# Side-chain swaps in a minibinder against an aryl carrier protein

The binder covered a largely helical surface on its target, where exposed nonpolar side chains lay among aspartates and a glutamate. The target was a bifunctional isochorismate lyase/aryl carrier protein from Actinomycetes, possibly represented here by a single domain.

Target sequence: MATPDGDPAAAVDIERMRADVAAALEEPPEAIGDHDDLLDRGLDSIRLMSLVESWRSGGSEVGFIDLAETPTLDAWVRLLGGEQRGATT

Starting minibinder, 88 residues: SRLMLMVKKFKVLFNKEDFGEDGAHLFALVVKAARRPTRKTLEQIKAAKEKLVKNHPGFPLVGDVESLADELIEEAEKVVAAIEAANN

Predicted complex (target, then binder):
Amino acid sequence: MATPDGDPAAAVDIERMRADVAAALEEPPEAIGDHDDLLDRGLDSIRLMSLVESWRSGGSEVGFIDLAETPTLDAWVRLLGGEQRGATT
Amino acid sequence: SRLMLMVKKFKVLFNKEDFGEDGAHLFALVVKAARRPTRKTLEQIKAAKEKLVKNHPGFPLVGDVESLADELIEEAEKVVAAIEAANN
């Protein structure tokens, strides 16, 4: 039963993030484009705070302020994924 | 733009001090205004600023946040007024 695959990518899964945003907006996931301004589409700040915490995995310094500044799935995947690539240290 | 420079200043303040949900709400509105200012968004910023100040008395940076929000409102009002004048 050991977990032979650490799956750090599960926390930075653009399709999971798309589904979570779609649920919050009450729209189907296919309606959510990678470059859509999600705050302009009505994703409220309290819900985004919760989603950010659920998408982060341990130790990440990227938080709500960083994501809200560039409010698109494309930017969010890069910000959260780049933080998770901290293997360079 | 001048408004986007103010967004960066807000980011600095909110990285130095945590205003919780009030800070998150104000920052989201500030970004929205910097991308496309409207009178509705400006009124929401005024209300969010007042709520943040009311709920965080004595926080070290609350005065700085209030002053920067007032400056942003003033600049965004100029932009909105110019847009409205151009539409007439």
């Amino acid at each position: 039963m050991a977990t032979p695959d650490g799956d750090p990518a599960a926390a930075v899964d653009i399709e999971r993030m798309r589904a979570d945003v779609a649920a919050a907006l009450e729209e189907p996931p296919e309606a959510i484009g990678d470059h859509d301004d999600l705050l302009d589409r009505g994703l409220d700040s309290i819900r985004l705070m919760s989603l950010v915490e659920s998408w982060r995995s341990g130790g990440s310094e990227v938080g709500f302020i960083d994501l809200a500044e560039t409010p698109t799935l494309d930017a969010w995947v890069r910000l959260l994924g780049g933080e998770q690539r901290g293997a360079t240290t | 733009s001048r408004l986007m420079l103010m967004v960066k200043k807000f980011k600095v303040l909110f990285n130095k001090e945590d205003f919780g949900e009030d800070g998150a709400h104000l920052f989201a509105l500030v970004v929205k205004a910097a991308r496309r200012p409207t009178r509705k968004t400006l009124e929401q910023i005024k209300a969010a600023k007042e709520k943040l100040v009311k709920n965080h008395p004595g926080f070290p940076l609350v005065g700085d946040v209030e002053s920067l929000a007032d400056e942003l409102i003033e600049e965004a009002e100029k932009v909105v007024a110019a847009i409205e004048a151009a539409n007439n």

All structures and effects described here came from computational prediction rather than measurement, and real binding may differ.

At the start, the binder's first helix placed K11 and F14 against target I65, with K11 also forming salt bridges to target D66 and E69. Along the second helix, binder E21 met target I46 and M49, binder A24 met target M49 and F64, and binder F27 and V31 lay near target E69. Binder R35 and R36 paired with target D37 and D40, respectively.

Each step made one or more swaps in the template, meaning the best binder so far, and was judged against it.

## Step 1: F14A+R36M

Introducing F14A+R36M lowered the binder's predicted affinity. In the template, F14 rested against target I65, and the loop residue R36 formed a salt bridge with target D40. Alanine removed the ring and methionine removed the charge, and the variant could not be placed reliably on the target. Either loss could have been responsible, and neither swap was kept.

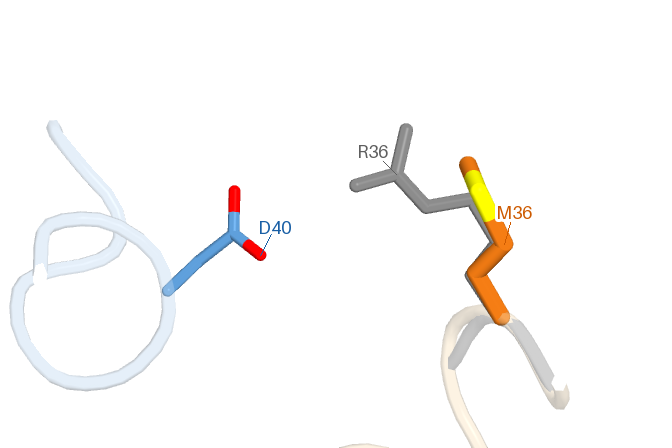
R36M near target D40, with the variant overlaid on the template's pose; the old side chain is gray, the new one orange and target residues blue. Each close-up shows one of several predicted models, with close polar atoms joined by dashes; the text counts only contacts that most of the models share.

## Step 2: F27Y

F27Y, applied to the template, yielded a looser binder in the prediction. Binder F27, in the second helix, lay against target I65, A68 and E69, whereas the tyrosine variant had no dependable binding arrangement. Tyrosine adds only a hydroxyl, which may have been crowded or buried without a hydrogen-bond partner. The template retained F27.

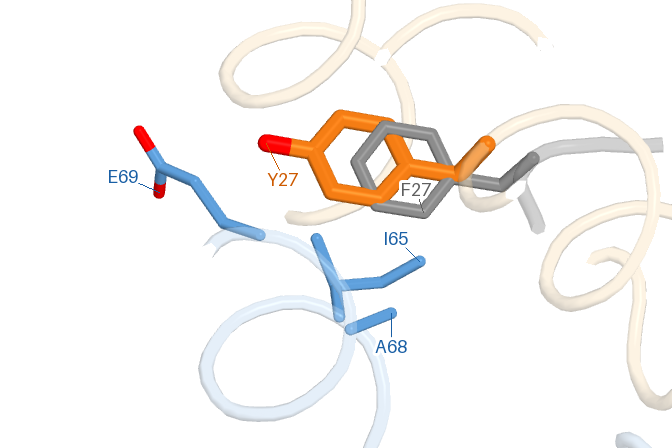
F27Y with target I65, A68 and E69.

## Step 3: F27Q+V31I

The bottom line on F27Q+V31I was much poorer predicted binding. Glutamine put a polar amide where the ring had covered target I65 and A68, while isoleucine enlarged a side chain already touching target E69. The new contacts were uncertain. Lost nonpolar contact and added crowding were both plausible causes, and the pair was set aside.

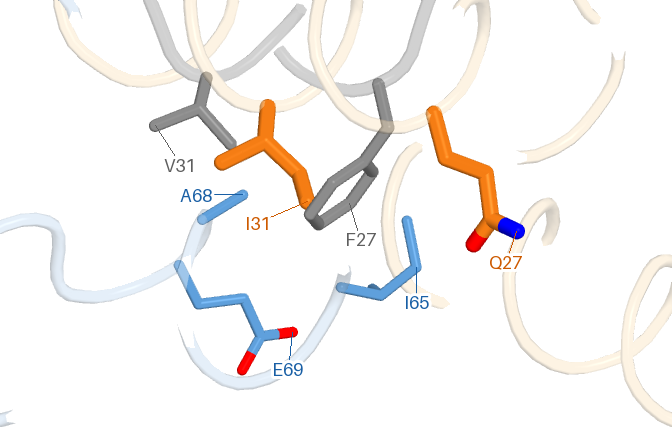
F27Q+V31I with target I65, A68 and E69.

## Step 4: K8Y

K8Y was evaluated for its effect on binding, and the computed call was unfavorable. Binder K8, in the first helix, only grazed target E69, yet with tyrosine the binder's position became uncertain. So light a contact explained little, although lysine may have helped through longer-range attraction to the acidic surface. K8 stayed.

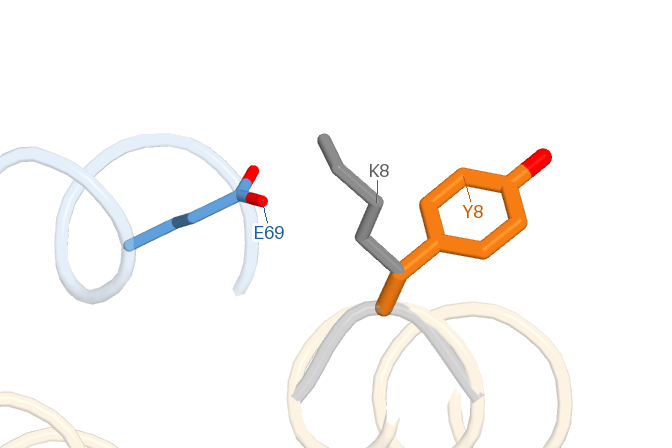
K8Y near target E69, overlaid on the template's pose.

## Step 5: G20V

Introducing G20V left predicted affinity about the same. Neither glycine nor valine at this binder loop position made lasting contact with the target. The loop apparently tolerated a branched side chain without profiting from it, and the template was unchanged.

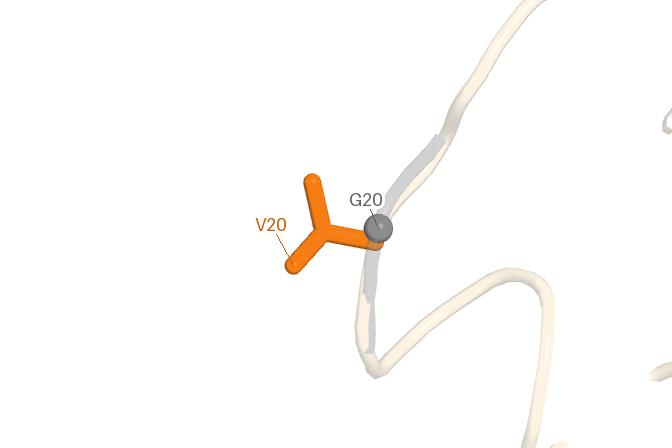
G20V, with no target residue near enough to be drawn.

## Step 6: V7H+R35N

V7H+R35N yielded a binder predicted to be far looser. Binder V7 had only brushed target E69, while R35 lay against target D37 and formed a salt bridge with it. The variant had no reliable placement. Asparagine, being short and neutral, could not replace that charge pair, but histidine might also have disturbed the first helix. Both swaps were dropped.

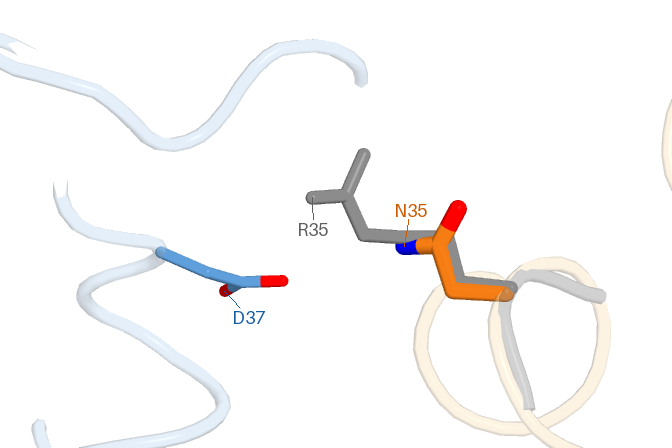
R35N near target D37, overlaid on the template's pose.

## Step 7: F27L

For F27L, the prediction came down to much poorer binding, and the swap was rejected. Leucine kept the position nonpolar, but no trustworthy arrangement replaced the ring's contacts with target I65, A68 and E69. Taken with F27Y, this suggested that the site depended on the size and flat shape of phenylalanine as well as its hydrophobicity.

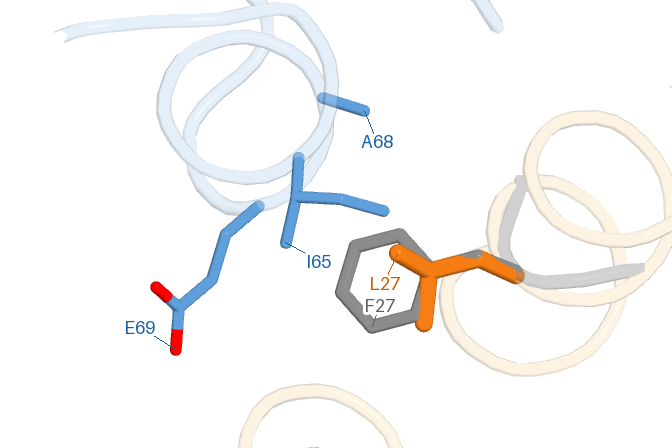
F27L with target I65, A68 and E69, overlaid on the template's pose.

## Step 8: K11M

When K11M was evaluated, its predicted effect on binding was unfavorable. Binder K11 had lain along target I65 and E69 while its charged tip paired with D66 and E69. Methionine offers a similar flexible chain without the charge, and the variant's contacts could not be established. The salt bridges probably mattered, and K11 was retained.

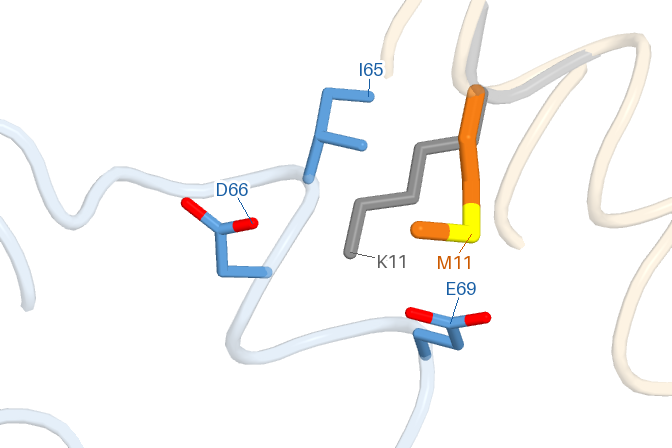
K11M with target I65, D66 and E69, overlaid on the template's pose.

## Step 9: A28F

Introducing A28F raised predicted affinity. Alanine at this second-helix position had scarcely reached target L39 and S45. Phenylalanine settled against target L39, L43, D44, S45, L48 and F64, apparently filling a partly nonpolar hollow that a methyl group had left open.

Elsewhere, binder H25 gained a hydrogen bond to target S45, and binder E21 lost contact with target I46. The A28F variant became the template.

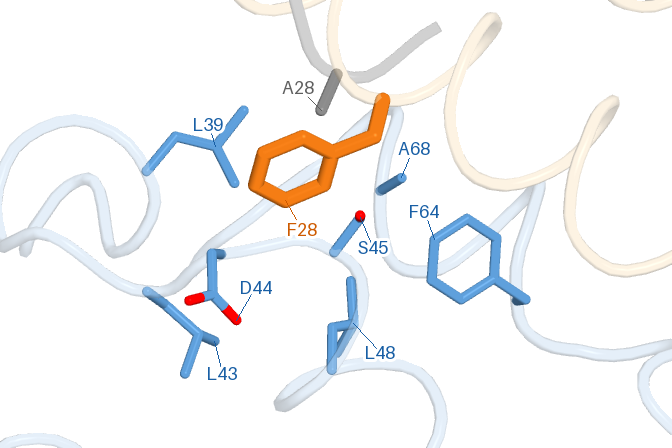
A28F among target L39, L43, D44, S45, L48, F64 and A68.

## Step 10: A24Q+V30A

A24Q+V30A, applied to this template, yielded a far tighter binder in the prediction. Binder A24 had touched target M49 and F64, whereas Q24 kept only F64. Position 30 had no persistent target contact before or after, and binder F28 lost its contact with target L43.

These contacts did not explain the gain. The second helix may have seated differently, but neither swap could be credited alone. Both were carried forward.

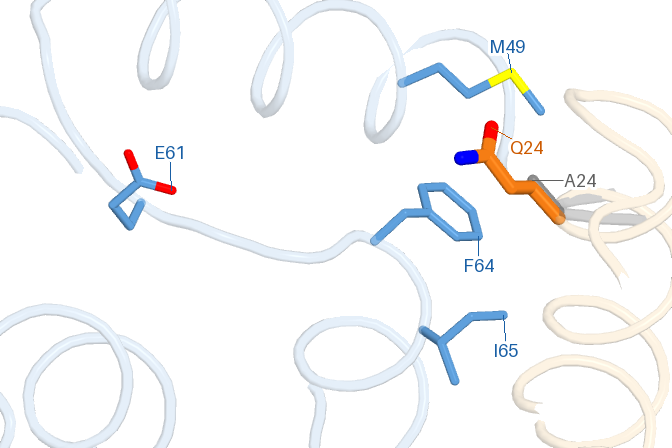
A24Q with target M49, E61, F64 and I65.

## Step 11: K8R+F28Q

The bottom line on K8R+F28Q was much poorer computed binding. In the template, K8 now formed a salt bridge with target E69, and F28 sat against target L39, D44, S45, L48 and F64. The variant could not be positioned with confidence. A smaller, polar glutamine seemed ill suited to the leucines and phenylalanine around it, although arginine may have contributed too. Neither swap was kept.

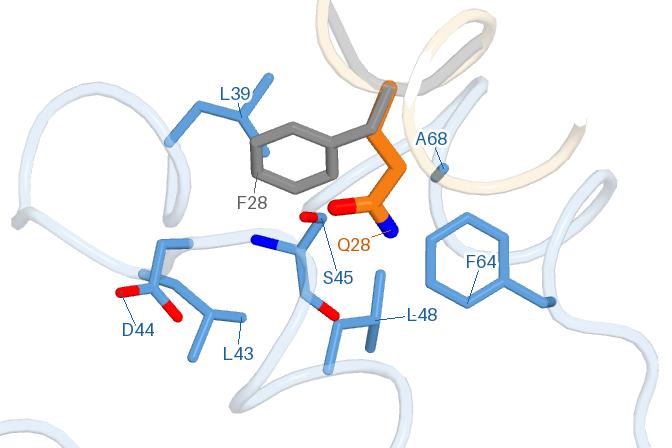
F28Q among target L39, L43, D44, S45, L48, F64 and A68, overlaid on the template's pose.

## Step 12: H25E+R35K

H25E+R35K was evaluated for its effect on binding, and the computed call was neutral. Binder E25 lacked histidine's hydrogen bond to target S45 and only skimmed target M49. Binder K35 preserved arginine's contacts with target D37 and P71, including the salt bridge to D37.

Unless the swaps offset each other, the hydrogen bond was dispensable and either positive side chain could serve at position 35. The template remained as it was.

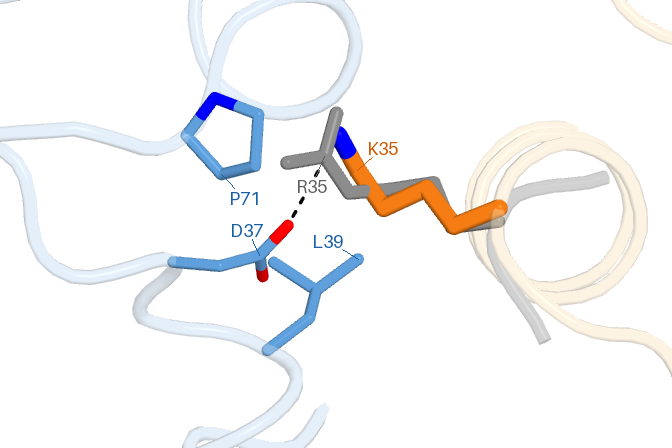
R35K with target D37, L39 and P71.

## Step 13: K8R+R35L

Introducing K8R+R35L sharply lowered predicted affinity. Binder L35 still touched target P71 but no longer engaged D37. Binder R8, despite its positive charge, made only glancing contact with target E69 in place of lysine's salt bridge. Charge pairing was thus lost at both sites, which probably explained the decline, though the share of each was unknown. The pair was discarded.

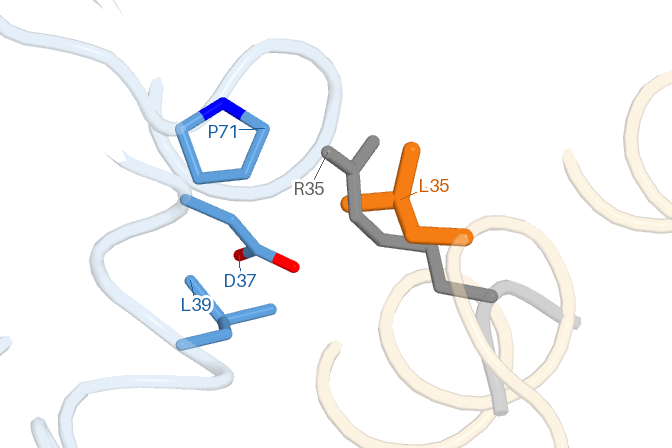
R35L with target D37, L39 and P71.

## Step 14: F27D+R35A

F27D+R35A yielded a binder expected to be far looser, and it was not retained. Aspartate replaced the ring over target I65 and A68 with a negative charge that could repel target E69. Alanine removed the side chain that had reached target D37 and P71. No dependable complex emerged, and either swap might have been enough to account for that.

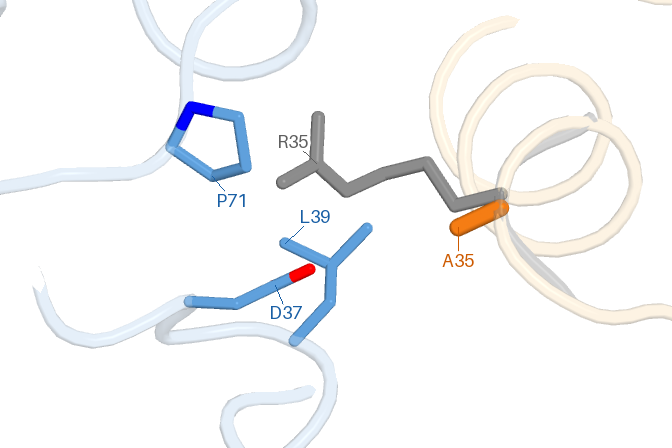
R35A with target D37, L39 and P71, overlaid on the template's pose.

## Step 15: K32F+R35F

For K32F+R35F, the prediction came down to much poorer binding. Binder K32 had leaned on target L39, and R35 had paired with target D37; where the new rings would sit was unclear. The swaps added bulk and removed positive charge near target D37 and D40, which plausibly outweighed any new nonpolar contact. The template kept both basic residues.

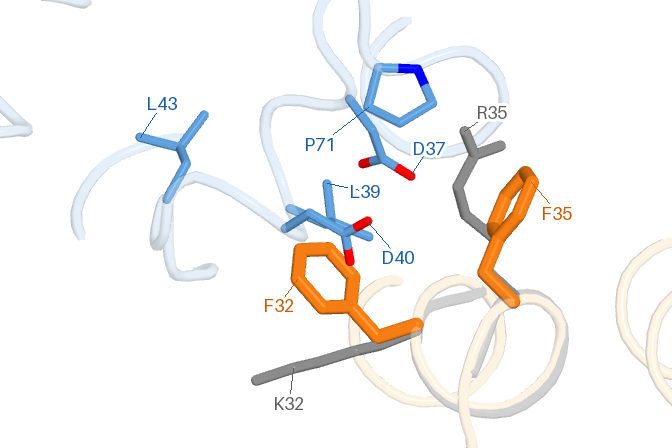
K32F+R35F with target D37, L39, D40, L43 and P71, overlaid on the template's pose.

## Step 16: A33I+A47V

When A33I+A47V was evaluated, its predicted effect on binding was favorable. Binder position 33 lay in the second helix and position 47 in the third, and neither held a steady target contact before or after. The contacts therefore offered no explanation, although larger nonpolar side chains may have firmed up the binder's own fold. Both swaps entered the template.

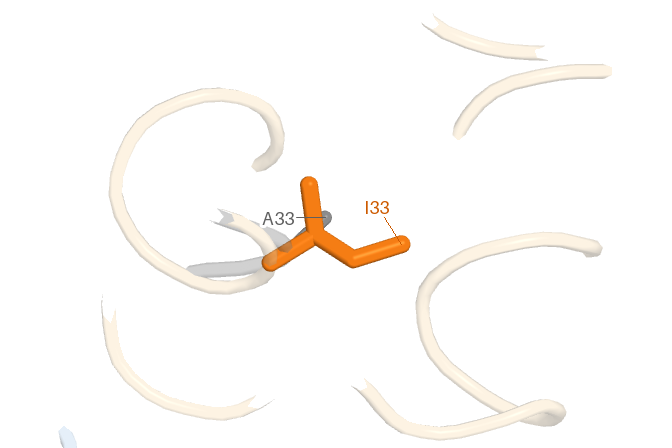
A33I, with no target residue near enough to be drawn.

## The combined design: A24Q+A28F+V30A+A33I+A47V

The best design of the series carried the swaps from steps 9, 10 and 16. It was predicted to bind far better than the starting design, and its interface was modelled with confidence.

Final sequence: SRLMLMVKKFKVLFNKEDFGEDGQHLFFLAVKIARRPTRKTLEQIKVAKEKLVKNHPGFPLVGDVESLADELIEEAEKVVAAIEAANN

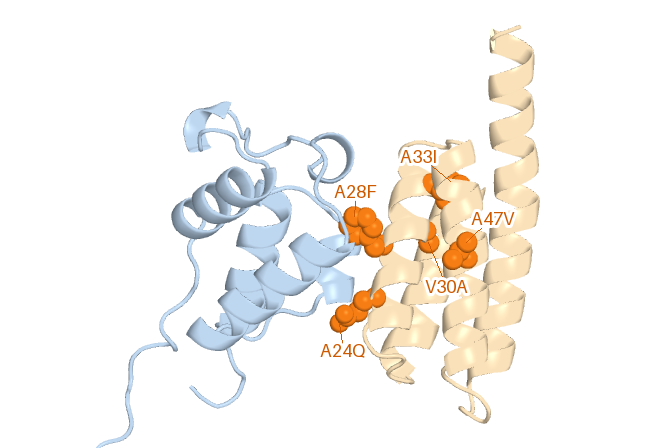
The final complex, with the target pale blue, the binder pale orange and side chains that differ from the start shown as orange spheres.

## What the predictions favored against this target

The predictions favored neighboring phenylalanines on the binder's second helix. F27 covered target I65, A68 and E69, and neither tyrosine nor leucine could stand in for it. F28 reached target L39, L48 and F64 and outperformed alanine. Binder F14 and V31 extended this nonpolar contact, though neither was changed alone.

Around these residues, the favored designs matched target acids with positive side chains: binder K8 with target E69, K11 with D66 and E69, R35 with D37, and R36 with D40. Single swaps supported lysine at positions 8 and 11, while the evidence at 35 and 36 came from paired swaps, with lysine apparently acceptable at 35. Binder positions 20 and 25 seemed more tolerant. Q24 with A30, and I33 with V47, were favored as pairs for reasons the contacts did not reveal.

By these predictions, the changes to avoid were smaller or polar replacements for F27 and F28, and neutral replacements for the basic residues facing the target's acids.